Nanobody replacements against a FaeA-like family protein from Yersinia intermedia

Target sequence: MQKEAVKTARSERQVTQVYGVLSTLCAQRYGPDGEIPPQSAWPKTRDIADLCDISIYLSRQVLLTLVARCKVQVTPHSINNSLRWFIIENKGTVVQGE

Starting nanobody: QVQLQESGGGLVQAGGSLRLSCAASGSIDDIILRGWYRQAPGKEREFVAGIFRSGGTLYADSVKGRFTISRDNDTVYLQMNSLKPEDTAVYYCAARLFEGEGSLDFKTYWGQGTQVTVSS

The site is mostly helical, spanning target T16 to Q28, with target L51, C52 and K71 nearby. Binder L33 (CDR1) rests on target T24, and framework F47 on target Q28. In CDR2, F52 covers target V21, T24 and L51; S54 hydrogen-bonds to the target L51 backbone and touches target C52; and L58 meets target L25 and Q28. In CDR3, F98, L104 and F106 gather around target Y19.

All structures and outcomes here are model predictions, and experiments might show otherwise. Nanobody numbering is sequential, and residues are the binder's unless marked as the target's. Each mutant is built on and compared with the incumbent, the best design so far.

1. L58F+F98D+S103E is a far poorer predicted binder than the starting design. It cannot be docked reliably, so its contacts are unknown. Aspartate replaces a ring that lay against target T16 and Y19, glutamate adds another negative charge nearby, and phenylalanine brings bulk beside target L25 and Q28. Any of these could be responsible.

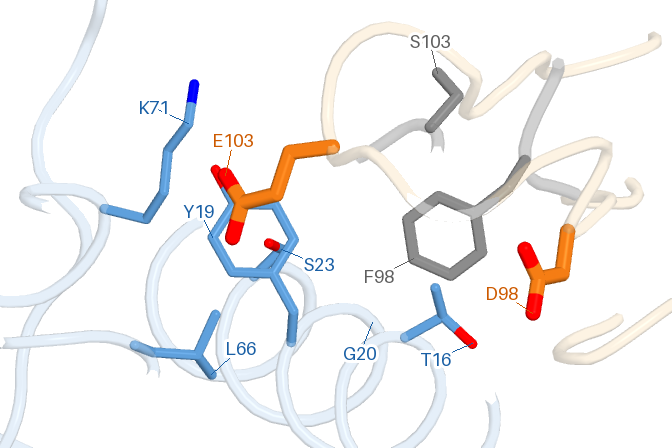
S103E and F98D overlaid on the earlier pose near target T16 and Y19, with old side chains gray, new ones orange and target residues blue. These views use one predicted model apiece and draw its polar contacts as dashes; only those that persist from model to model count as bonds in the text.

2. L58G alone gives a much poorer predicted binder, with no dependable placement. Glycine removes the side chain that met target L25 and Q28 and makes the backbone more flexible. The leucine's nonpolar contact therefore seems important.

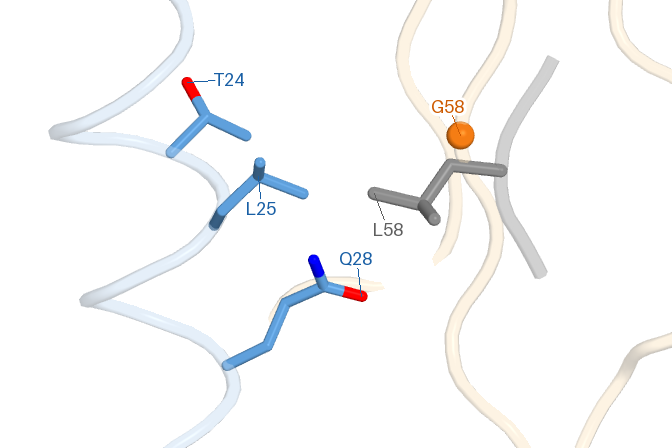
L58G with target T24, L25 and Q28.

3. With G56S+L58F+S103F, the nanobody is a far poorer predicted binder. G56 and S103 only grazed target L51 and T16, respectively, and the mutant's position is uncertain. L58F, shared with mutant 1, may fit badly against target L25 and Q28, but neither mutant isolates it.

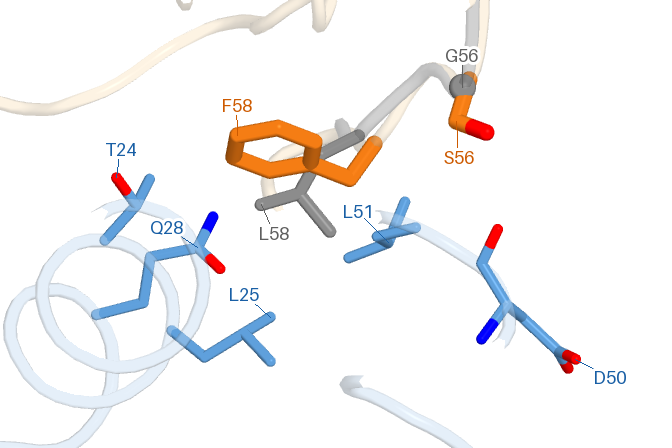
L58F and G56S overlaid on the earlier pose, with target L25, Q28 and L51.

4. R96D+E101V+F106I is a better predicted binder and becomes the incumbent. F106 lay across target Y19, G20 and S23; the smaller isoleucine keeps only target Y19, while I32 now reaches target G20. Position 96 loses its faint contact with target T24, and position 101 stays clear of the interface. A smaller residue at 106 may let CDR1 settle closer, though the replacements cannot be credited separately.

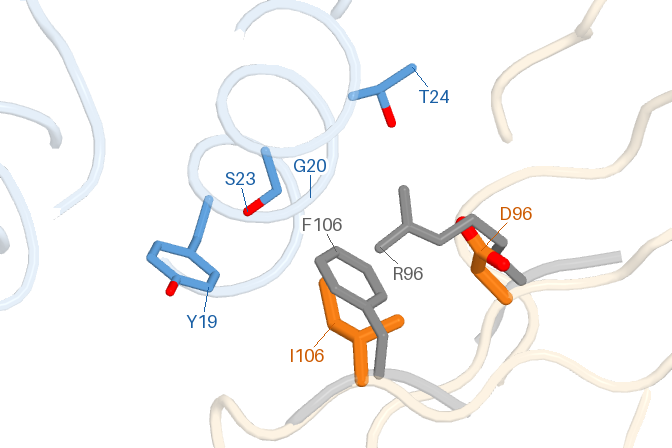
F106I and R96D with target Y19, G20, S23 and T24.

5. L33I+F52Y+S103R yields a much poorer predicted binder that cannot be placed with confidence. Tyrosine adds a hydroxyl to the ring covering target V21, T24 and L51, a largely nonpolar patch where it may lack a partner. The altered branching of residue 33 beside target T24, or the new charge at 103, could also matter.

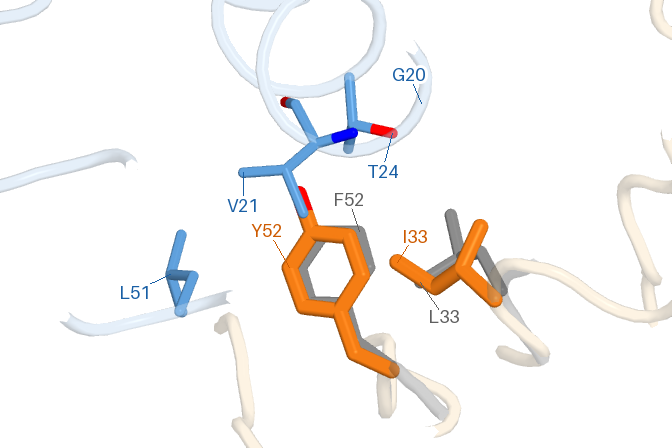
F52Y and L33I overlaid on the earlier pose, with target V21, T24 and L51.

6. F52M+R53E+L104F is a far poorer predicted binder, and its docking is unreliable. R53 sat near the like-charged target R13, so glutamate might be expected to help. Any such benefit may be outweighed by losing the flat ring at 52, or by enlarging L104 where it meets target T16, Y19 and K71.

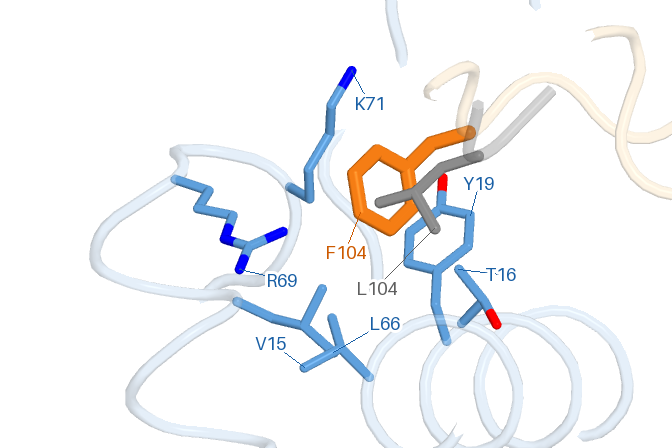
L104F with target T16, Y19, L66 and K71.

7. For I32Y+T57V+L58Y, the result is a much poorer predicted binder with no trustworthy pose. Large, hydroxyl-bearing rings replace the aliphatic side chains that met target G20 and L25, respectively, and could crowd either spot. T57V removes a hydroxyl from a residue that only brushed target L51.

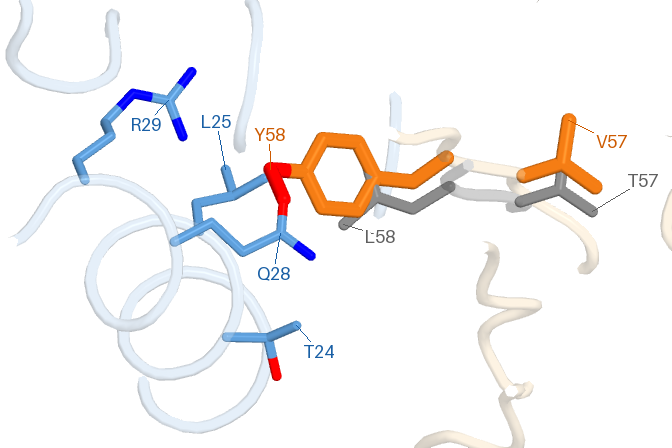
L58Y and T57V with target T24, L25, Q28 and R29.

8. I32L+L58I+L104I makes a far poorer predicted binder. L32 keeps target G20 and adds target Q17, but I58 trades target L25 for target T24 and Q28, and I104 loses target T16 while keeping target Y19 and K71. These swaps preserve size and hydrophobicity, suggesting that side-chain shape matters at one or more of the positions.

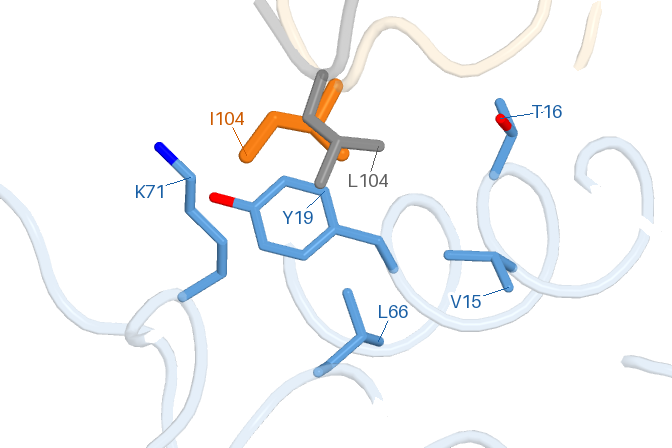
L104I with target T16, Y19, L66 and K71.

9. S54I+L58I+F98W is a much poorer predicted binder, without a credible docked position. Isoleucine lacks the hydroxyl that suits S54 to hydrogen bonding with the target L51 backbone. Tryptophan also needs more room against target T16 and Y19, and L58I recurs from mutant 8, so the cause is unresolved.

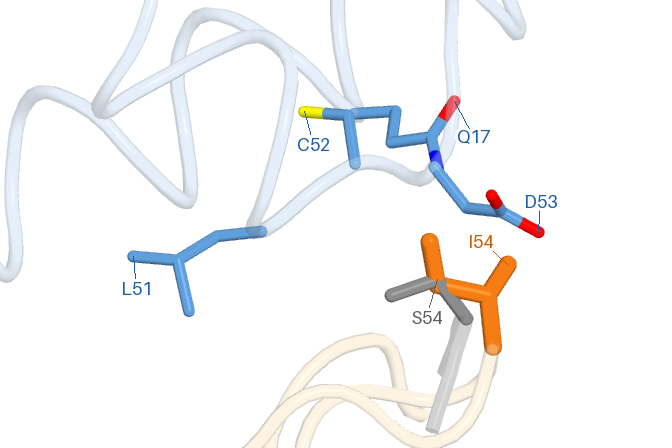
S54I overlaid on the earlier pose, with target Q17, L51, C52 and D53.

10. D96R, a return to the starting residue, gives a better predicted binder and is carried forward. Aspartate made no lasting contact, whereas the longer arginine lies against target T24 and hydrogen-bonds to target S23 and T24. This plausibly explains the gain and suggests that mutant 4 owed its advantage to E101V, F106I or both.

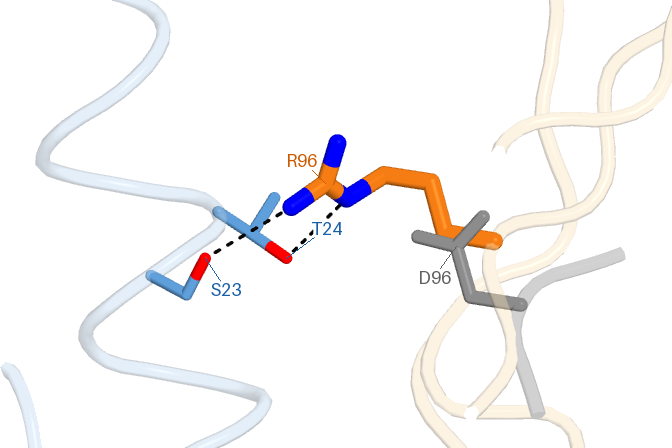
D96R with target S23 and T24.

11. S103R by itself produces a far poorer predicted binder that cannot be positioned reliably. S103 has no stable contact in the incumbent, so lost contacts do not explain this; a long, charged side chain may disturb the CDR3 loop. The same replacement could account for mutant 5, weakening the case against L33I and F52Y.

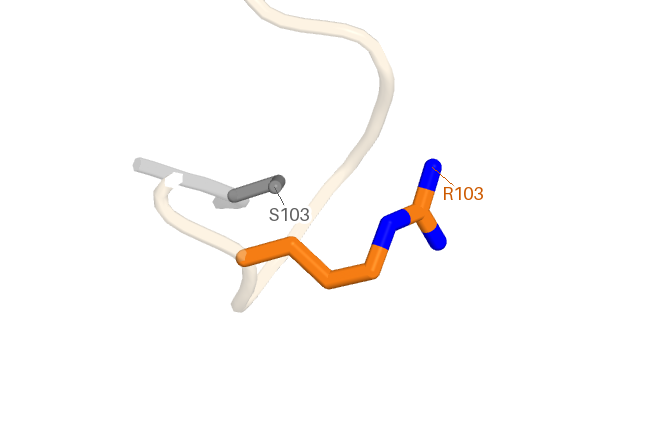
S103R overlaid on the earlier pose, with no target residue close enough to draw.

12. With L33I+R53N+S54D, the mutant is a much poorer predicted binder and its pose is uncertain. In the incumbent, L33 only skims target T24 and R53 makes no persistent contact. Suspicion falls on S54D, since aspartate's side chain normally cannot donate a hydrogen bond to the target L51 backbone and may be repelled by target D53. It is not tested alone.

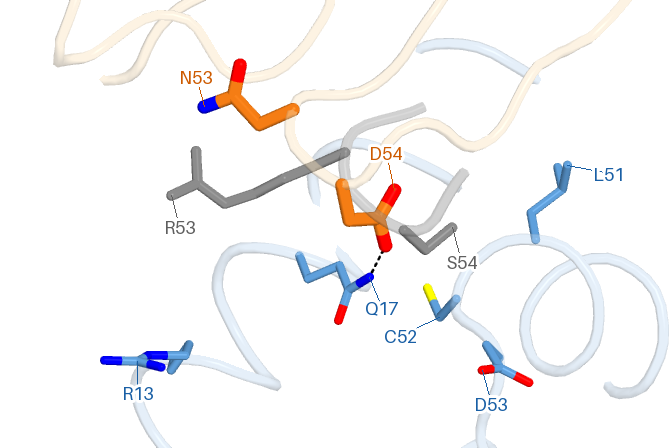
S54D and R53N with target R13, L51, C52 and D53.

13. I32F+R96D+D105E is a better predicted binder and takes over as the incumbent. F32 rests on target G20, where the missing side chain leaves room for a ring, and L58 regains target Q28. However, position 96 gives up its hydrogen bonds, I106 leaves target Y19, and E105 makes no regular contact. A closer fit of F32 may outweigh these losses, but the contacts do not establish that.

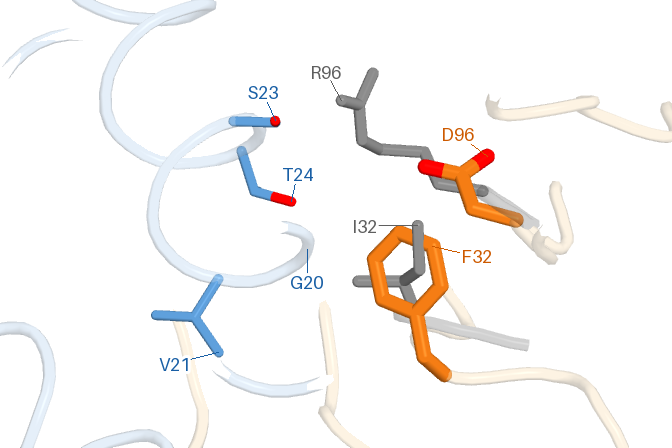
I32F and R96D with target G20, V21, S23 and T24.

14. S54T+G56R+L104P gives a far poorer predicted binder with no reliable pose. Proline constrains the CDR3 backbone and removes the leucine that reached target T16, Y19 and K71. Beside target L51, threonine keeps a hydroxyl but adds a methyl group, and arginine adds considerable bulk. Their separate effects are unknown.

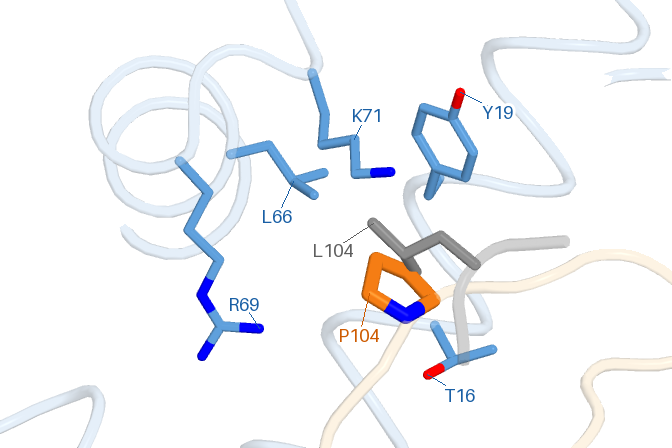
L104P with target T16, Y19, L66 and K71.

15. I28T+D30G+L33Y is neither a better nor a poorer predicted binder to any clear degree, so the incumbent stays. Y33 lies against target T24 as leucine did, positions 28 and 30 remain off the interface, and L58 exchanges target Q28 for target L51. This part of CDR1 appears tolerant.

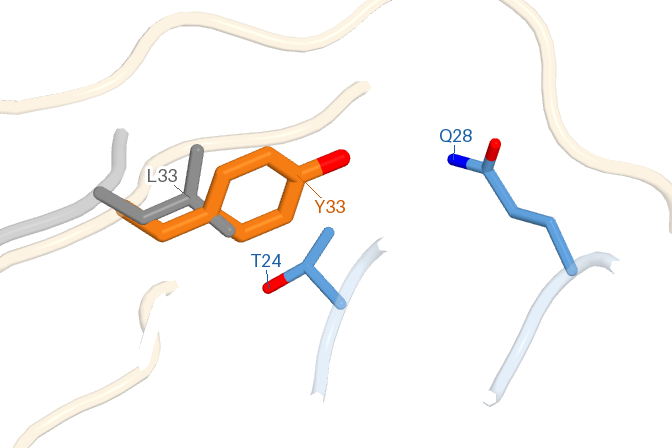
L33Y with target T24 and Q28.

16. I28T+L33Y+G56R is a poorer predicted binder. R56 forms a salt bridge with target D53, hydrogen-bonds to the target D50 backbone and leans on target L51. Y33 keeps target T24, and I106 regains target Y19. Yet S54 loses target C52, L58 loses target Q28 and F98 loses target Y19. Arginine may shift the nanobody off its established contacts, although this mutant also differs from mutant 15 in retaining D30.

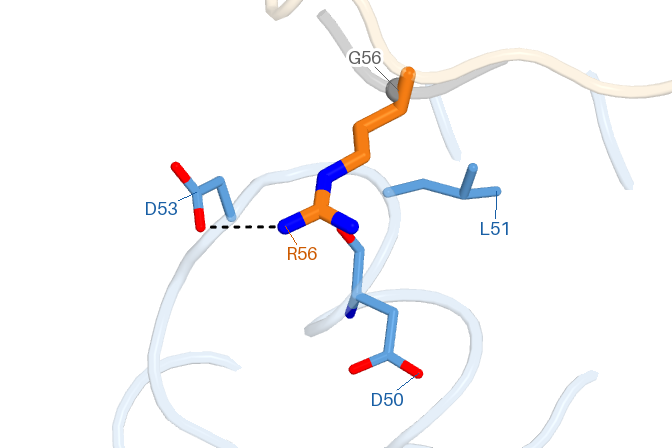
G56R with target D50, L51 and D53.

17. F32V+L33F+L97S is a much poorer predicted binder, and no convincing placement emerges. Valine may be too short to cover target G20 well, while L97, which has no consistent target contact, may support CDR3 internally. L33F seems a less likely cause, given that tyrosine is tolerated beside target T24.

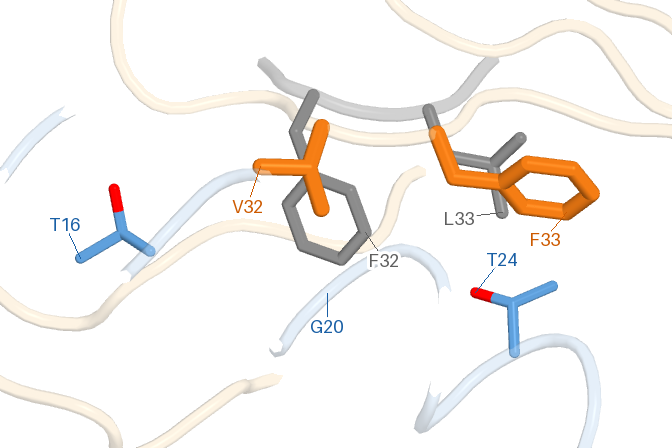
F32V and L33F with target T16, G20 and T24.

The best design is mutant 13, which carries I32F+R96D+E101V+D105E+F106I relative to the start. It is a far better predicted binder than the starting nanobody, and its interface is modelled with confidence.

Final sequence: QVQLQESGGGLVQAGGSLRLSCAASGSIDDIFLRGWYRQAPGKEREFVAGIFRSGGTLYADSVKGRFTISRDNDTVYLQMNSLKPEDTAVYYCAADLFEGVGSLEIKTYWGQGTQVTVSS

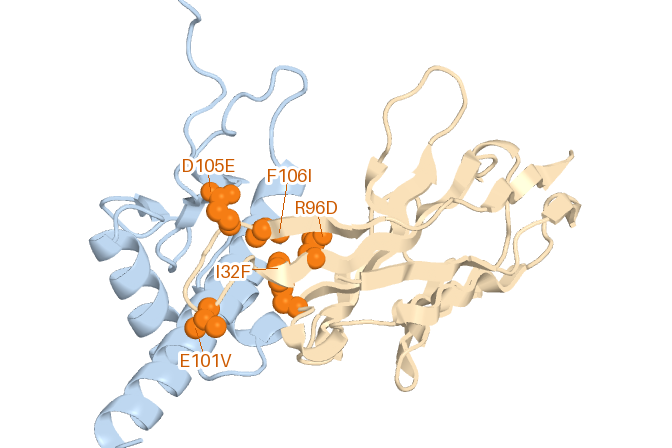
The final complex, with the target pale blue, the binder pale orange and side chains that differ from the start as orange spheres.

The predictions favor well-fitted, mostly nonpolar side chains along the target's helical face. F32 covers target G20, F52 spans target V21, T24 and L51, and F47, never varied, meets target Q28. Leucine is favored at 58, against target L25 and Q28, while F98 and L104 flank target T16 and Y19. A small hydrogen-bond donor at 54 suits the target L51 backbone. Position 33 accepts leucine or tyrosine against target T24. Arginine at 96 helps in one background, but the best design does without it.

The clearest replacements to avoid are L58G and S103R, each strongly unfavorable alone. Every mutant altering 52, 54, 58, 98 or 104 is a far poorer predicted binder, even with conservative swaps, though most of that evidence comes from combinations. The predictions also favor keeping 56 and 103 small, and preserving the established contacts over reaching for a new salt bridge at the edge of the site.